# Mutating a minibinder against a clostridial L7Ae-family protein

The target was a ribosomal protein L7Ae/L30e/S12e/Gadd45 domain-containing protein from Clostridia, possibly represented here by just one domain.

Target sequence: MQNDKISTYLGFCIRSGKIVFGVDRAEALKKGVHLLIADSTLSENSMKVLVKLKEKFSCPLLVTEGVSLSELLHRPAVKAAAVKDKNLASAILTASASDAQYKLYSGGNN

The site centred on a target helix spanning Asp4 to Arg15, flanked by the target's Leu72 to His74 and Asp85 to Thr94 stretches. The binder had 66 residues and three helices.

Starting binder sequence: MSEKLTQEEFDKLMEIILPLLKEYAREHGLKSASEAVFYIVESDELYEKYQRFMREELKKIRREQQ

Co-folded model of the target and the binder:
Amino acid sequence: MQNDKISTYLGFCIRSGKIVFGVDRAEALKKGVHLLIADSTLSENSMKVLVKLKEKFSCPLLVTEGVSLSELLHRPAVKAAAVKDKNLASAILTASASDAQYKLYSGGNN
Amino acid sequence: MSEKLTQEEFDKLMEIILPLLKEYAREHGLKSASEAVFYIVESDELYEKYQRFMREELKKIRREQQ
Repeated sequence: MQNDKISTYLGFCIRSGKIVFGVDRAEALKKGVHLLIADSTLSENSMKVLVKLKEKFSCPLLVTEGVSLSELLHRPAVKAAAVKDKNLASAILTASASDAQYKLYSGGNN
Repeated sequence: MSEKLTQEEFDKLMEIILPLLKEYAREHGLKSASEAVFYIVESDELYEKYQRFMREELKKIRREQQ
């Protein structure tokens, strides 16, 4: 399981100010988002917004199914996040690729 | 830690750092590297020491890439 590695990278994102929490804050960003992350319990309406943002930023959308995003971030009630650091985003994606708890959103044809 | 790092440089730094964070966790009764990171980032003093260590390691990595 890659939870500890991914949570560690998220901790660095938090300290460096390279992450925003929530769909509304992510939607307000103009550019510089390298990874979107959604908790699987995110509402359908909020997920639709993130899918549009995935297109806007041309970045991956990662969904946490077997783990809580709030637990990974050590922050209550967070179901979406936008990562603004390219290196950390890549490290999170690489770690997630070998763990079934993390799935890349692939909904081009629904 | 977002100095102008290449992905390769960042990945090498993380290979050094992750084991040290796990060791820090054991020494301080924390359960994991992530708990250590969240503990360190809440203290300006600890985070500054961590950043200094990271900068020194980056210098070594860059010398090896010559």

All structures and outcomes here came from computation, with no affinity ever measured. Each mutant was compared with the template, meaning the leading design at that point.

1. When F10A/Y47A was introduced, predicted binding became far looser. Binder Phe10 had rested against target Asn87 and Leu88, and binder Tyr47 against target Arg15. With both rings cut back to methyl groups, the binder could not be placed reliably, suggesting that at least one provided important support. The starting design remained the template.

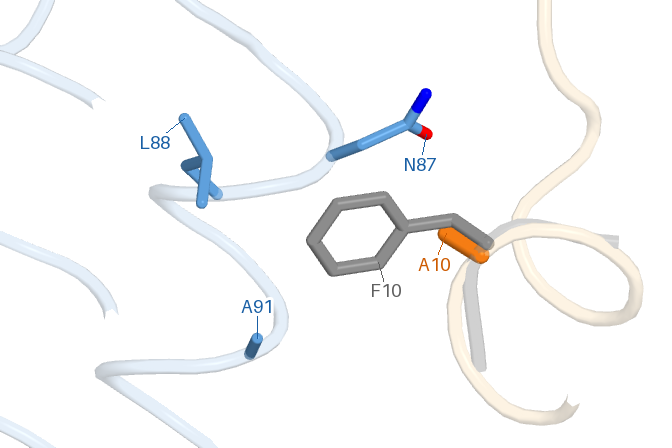
F10A is overlaid on the earlier pose near target Asn87, Leu88 and Ala91, with the old side chain gray, the new one orange and target residues blue. Each close-up shows one of several predicted models, with close polar atoms joined by dashes; the text follows the consensus of the predictions, so the two can differ.

2. Taken as a pair, L21F/F38E appeared to strongly disfavor modelled binding and was dropped. Binder Leu21 had only grazed the target, whereas binder Phe38, on helix 2, had covered target Gly11, Ile14, Leu73 and His74. No dependable pose emerged. Burying a carboxylate in that largely nonpolar patch was a likely cost, though L21F could have contributed.

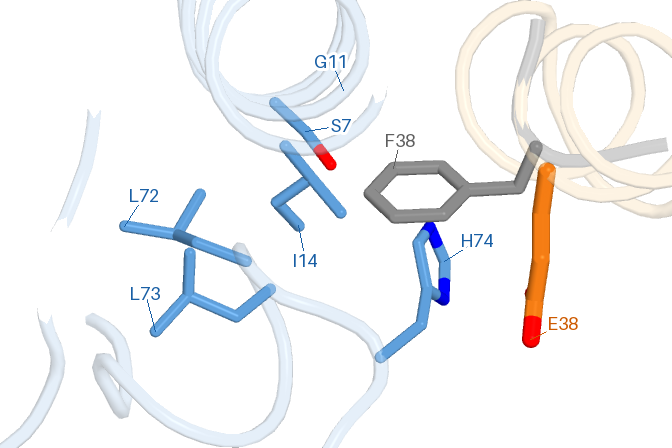
F38E is shown with target Gly11, Ile14, Leu73 and His74.

3. In the M1V/L18D/A33S mutant, the binder's predicted hold was weaker. Binder Leu18 had lain against target Lys5 and Thr8, contacts that the short, charged aspartate lost. Binder Ser33 lacked the backbone hydrogen bond that alanine had made to target Asp4, and binder residue 1 stopped brushing target Phe12. Any of these losses might have mattered, and the template stayed.

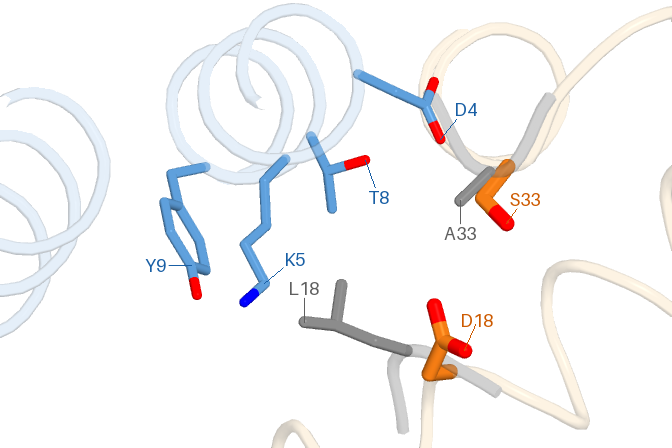
A33S and L18D are shown with target Asp4, Lys5, Thr8 and Tyr9.

4. Introducing Q51M gave tighter predicted binding, and this mutant became the template. Neither side chain at this helix 3 position touched the target consistently. Elsewhere, binder Leu21 settled against target Phe12 while binder Tyr50 left it. An indirect repacking was possible, but the contacts did not explain the gain.

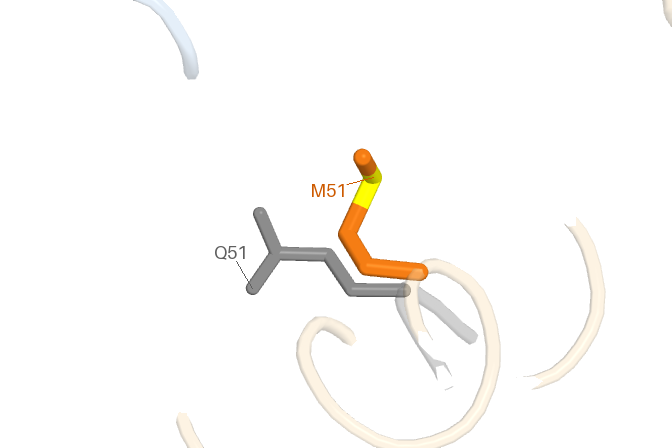
Q51M is shown with no target residue close enough to draw.

5. Taken together, Q7F/L18F/Y47W appeared binding-neutral in the prediction and was not kept. Binder Phe7 exchanged glutamine's hydrogen bond to the target Asn87 backbone for contact with target Ser90 and Ala91. Binder Phe18 extended its reach to target Asp4, and binder Trp47 to target Phe12, from which binder Leu21 withdrew. Gains and losses may have cancelled.

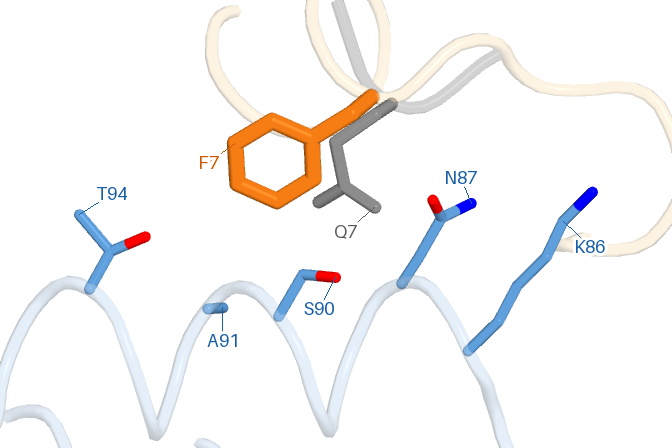
Q7F is shown with target Asn87, Ser90, Ala91 and Thr94.

6. In the V37A/Y47W mutant, the computed hold was far stronger, and both mutations entered the template. Binder Val37 had touched target Thr8 and Phe12, while alanine kept only the threonine. Binder Trp47 spanned target Phe12 and Arg15, where tyrosine had met just the arginine, and binder Val41 replaced binder Leu21 against that phenylalanine. Since Y47W had also been in the neutral fifth mutant, the smaller alanine may have made room for the indole and its neighbours to fit more closely.

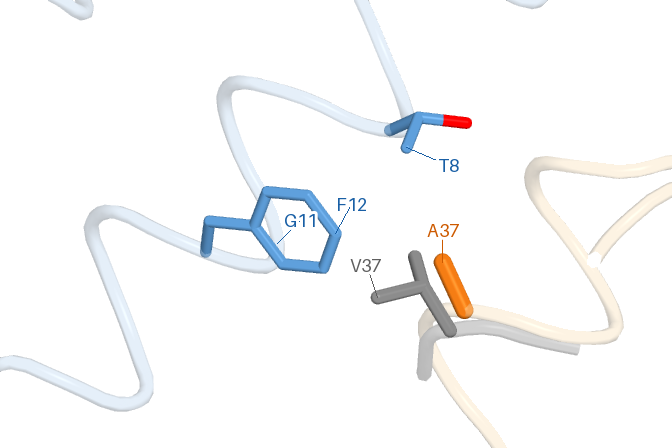
V37A is shown with target Thr8, Gly11 and Phe12.

7. When L5S/A33N/V41D was introduced, modelled binding loosened greatly, so the template stood. Binder Val41 had lain against target Phe12 and Arg15, with a backbone hydrogen bond to the latter. Aspartate kept none of this despite its complementary charge, perhaps because it was costly to bury. Binder Asn33 also lost the backbone bond to target Asp4, although binder Ser5 preserved the one to target Asn87.

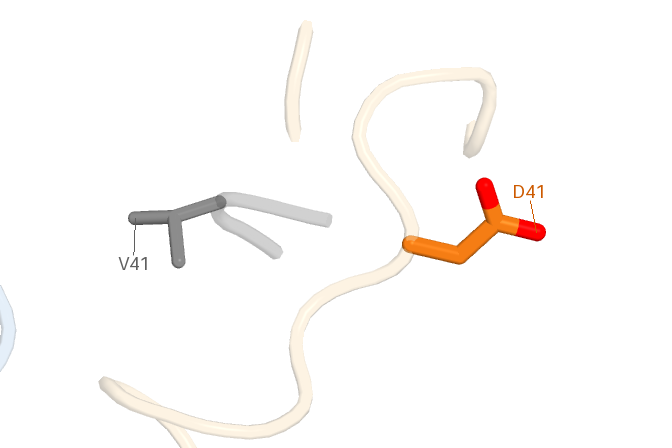
V41D is shown with the old binder overlaid on the new pose and no target residue near enough to draw.

8. Taken as a set, Q7F/D11M/L18F appeared to favor predicted binding and was carried forward. On helix 1, binder Met11 reached target Ala91, whereas aspartate had made no lasting contact. Binder Phe7 gave up glutamine's hydrogen bond but covered target Asn87, Ser90 and Ala91, and binder Phe18 traded target Tyr9 for Asp4. Broader nonpolar coverage plausibly helped. The template had changed since the fifth mutant, so D11M could not be credited alone.

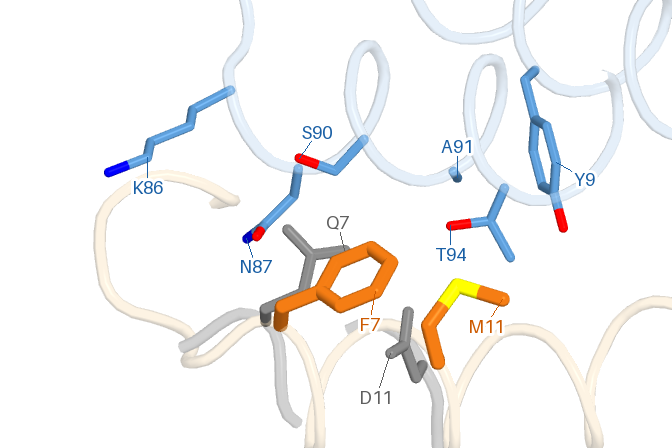
Q7F and D11M are shown with target Tyr9, Asn87, Ser90 and Ala91.

9. In the W47E mutant, the predicted hold was far weaker, and tryptophan was retained. Binder Glu47 still touched target Arg15 and even formed a salt bridge with it, but lost target Phe12. This single mutation suggested that an ion pair could not replace a broad aromatic surface here.

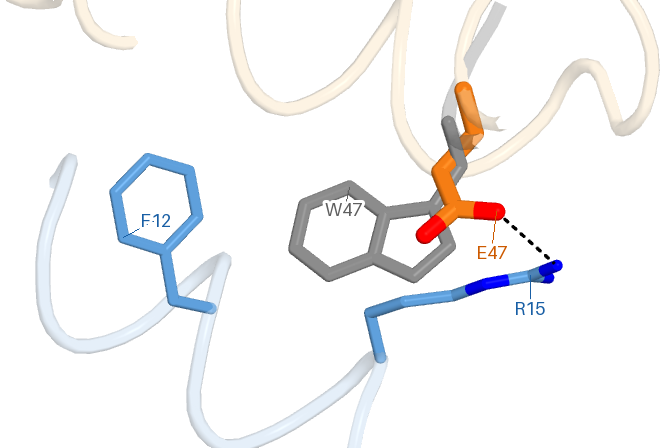
W47E is shown with target Phe12 and Arg15.

10. Introducing A37V/W47F gave looser computed binding, and neither mutation was kept. Binder Phe47 met target Phe12 and Arg15 as tryptophan had, but with a smaller ring. Binder Val37 regained target Phe12 while binder Val41 lost it. Crowding by the restored valine, reduced aromatic area or both could have been responsible.

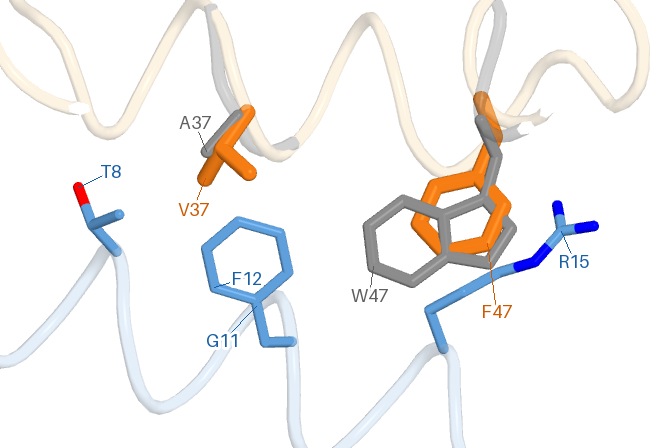
A37V and W47F are shown with target Thr8, Gly11, Phe12 and Arg15.

11. Taken together, the reversions F7Q/A37V appeared to disfavor modelled binding and were set aside. Binder Gln7 made a backbone hydrogen bond to target Asn87 but lacked the ring's contact with target Ala91. Binder Val37 again took the place of binder Val41 against target Phe12. The repetition supported a small residue at binder position 37, without isolating its effect.

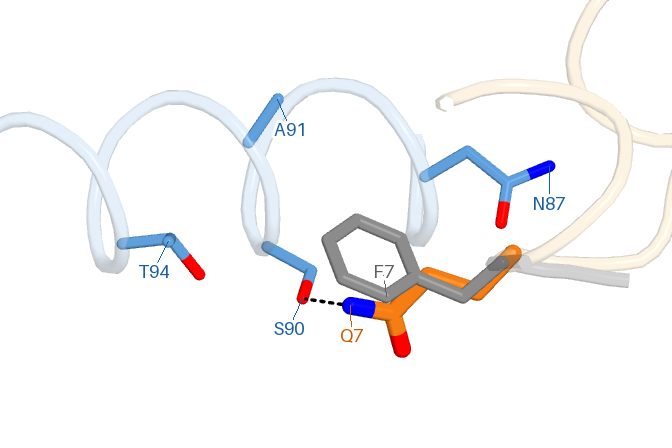
F7Q is shown with target Asn87, Ser90, Ala91 and Thr94.

12. In the T6S/E42Q mutant, the expected hold was essentially unchanged, and the template stayed. Before and after, binder residue 6 only skimmed target Asn87, as binder residue 42 did target Arg15. Conservative mutations at the rim probably had little to disturb.

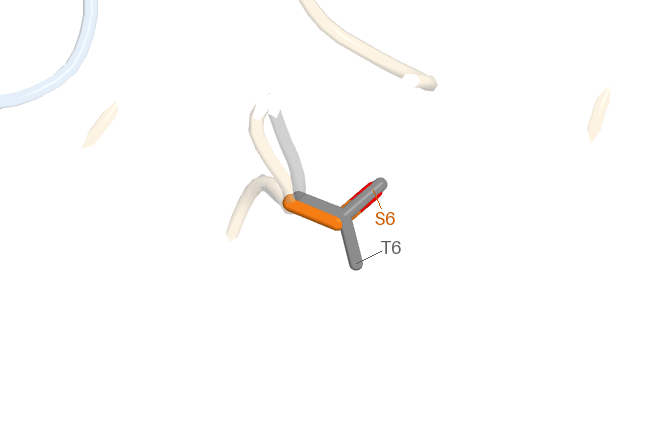
T6S is shown with no target residue within drawing range.

13. When F7V/V41H was introduced, predicted binding became much looser, and the pair was discarded. Binder Val7 kept target Ser90 but lost Asn87 and Ala91. Binder His41 retained valine's contacts and added a hydrogen bond to the target Gly11 backbone, while binder Ala37 left target Thr8. The new bond apparently could not offset the missing ring, the burial of a bulkier polar group, or both.

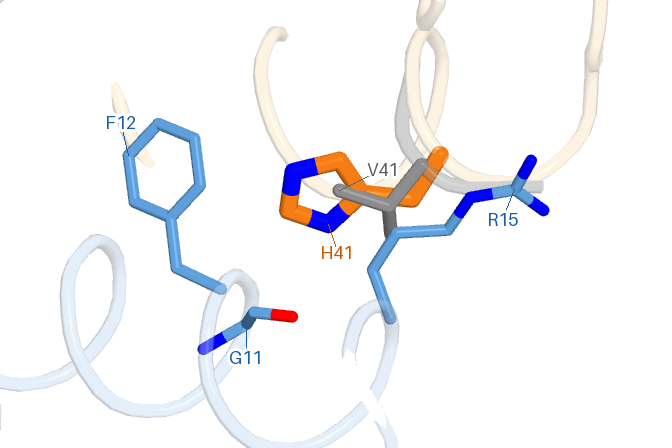
V41H is shown with target Gly11, Phe12 and Arg15.

14. Taken as a pair, F18Y/S32N appeared neutral for computed binding and was not adopted. Binder Tyr18 gained a hydrogen bond to target Asp4 and lost contact with target Thr8. Binder Asn32 touched the same aspartate without serine's hydrogen bond, so one polar interaction may have replaced another.

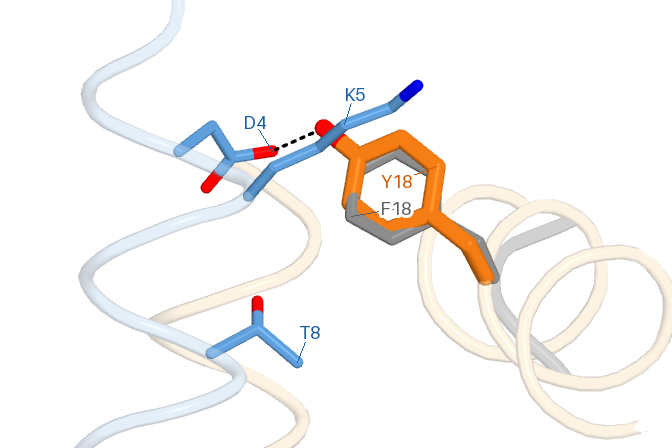
F18Y is shown with target Asp4, Lys5 and Thr8.

15. In the A33K/F38S mutant, the modelled hold was weaker, leaving the template in place. Binder Lys33 kept the backbone bond to target Asp4 and added a salt bridge. Binder Ser38, however, lost target Gly11, Ile14 and Leu73 and scarcely reached His74, while binder Ala37 slipped off target Thr8. Uncovering the nonpolar patch probably outweighed the added charge pairing.

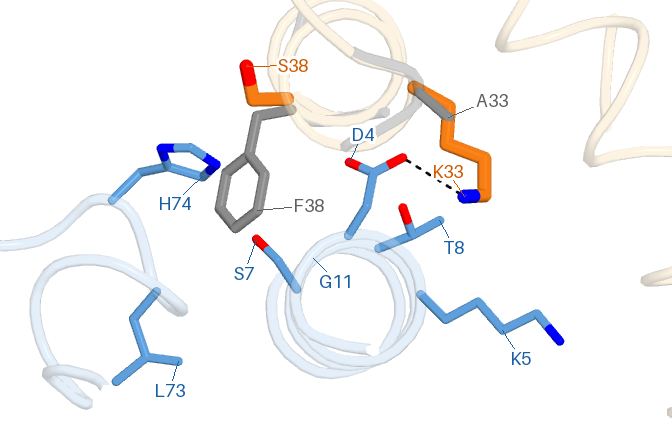
F38S and A33K are shown with target Asp4, Lys5, Gly11, Leu73 and His74.

16. Introducing F7Q/L21W/F38Q gave far looser predicted binding, and the mutant was dropped. Of the former rings' contacts, binder Gln7 retained only target Ser90, and binder Gln38 only target His74. Binder Trp21 moved onto target Thr8 and Phe12, and that phenylalanine gained binder Met54 but lost binder Val41. Both lost aromatic coverage and crowding were plausible causes.

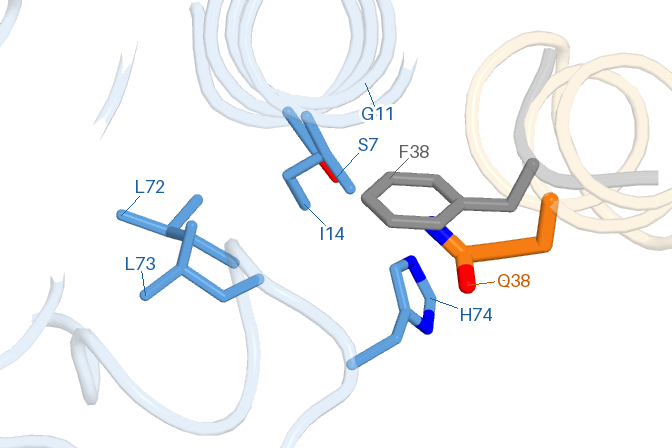
F38Q is shown with target Gly11, Ile14, Leu73 and His74.

17. Taken on its own, S2N appeared binding-neutral in the model, and serine stayed. Binder Ser2 had a hydrogen bond to target Asp85 and a backbone bond to target Asn87, and asparagine maintained neither. Such bonds from a possibly mobile chain end seemed to contribute little.

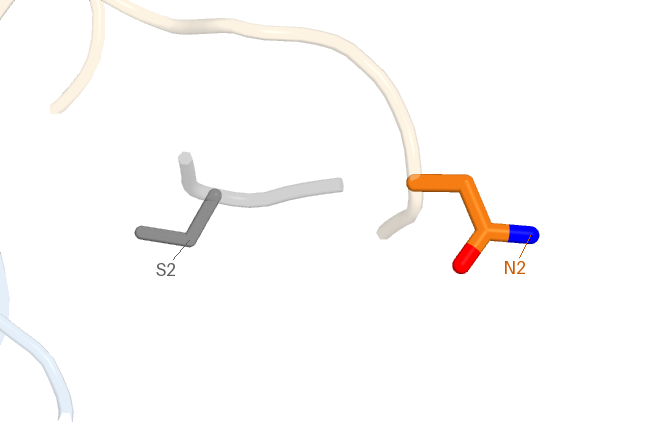
S2N is shown with the old binder overlaid on the new pose and no target residue close enough to draw.

The best design overall was the eighth mutant, carrying Q7F/D11M/L18F/V37A/Y47W/Q51M relative to the start. It was predicted to bind far better than the starting design, with a confidently modelled interface.

Final binder sequence: MSEKLTFEEFMKLMEIIFPLLKEYAREHGLKSASEAAFYIVESDELWEKYMRFMREELKKIRREQQ

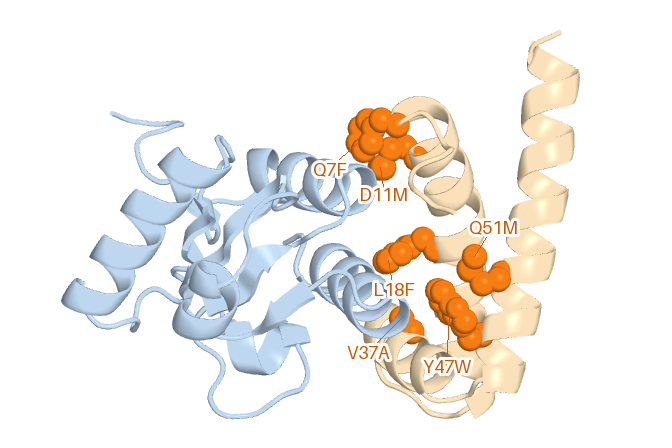
The final complex is shown with the target pale blue, the binder pale orange and the side chains that differ from the start as orange spheres.

Against this target, the predictions favored well-fitted nonpolar side chains around target Phe12 and Arg15: tryptophan at binder position 47, valine at 41 and, probably to leave them room, alanine at 37. They also favored binder Phe38 over target Gly11, Ile14, Leu73 and His74, although it was only ever replaced alongside other mutations. On binder helix 1, the preferred combination put Phe7, Phe10 and Met11 against the target's Asn87 to Ala91 stretch and an aromatic residue at position 18 beside target Asp4 and Lys5. Binder Met51 was favored without a clear structural reason.

Polar contacts bordered this core, with binder residues 32 to 34 hydrogen bonding to target Asp4 and binder Asp44, which was never mutated, pairing with target Arg15. The predictions tolerated mild changes at binder positions 2, 6, 32 and 42. They disfavored mutants that shrank the interface rings or put charged or strongly polar side chains at binder positions 38, 41 or 47, even when a new salt bridge or hydrogen bond formed.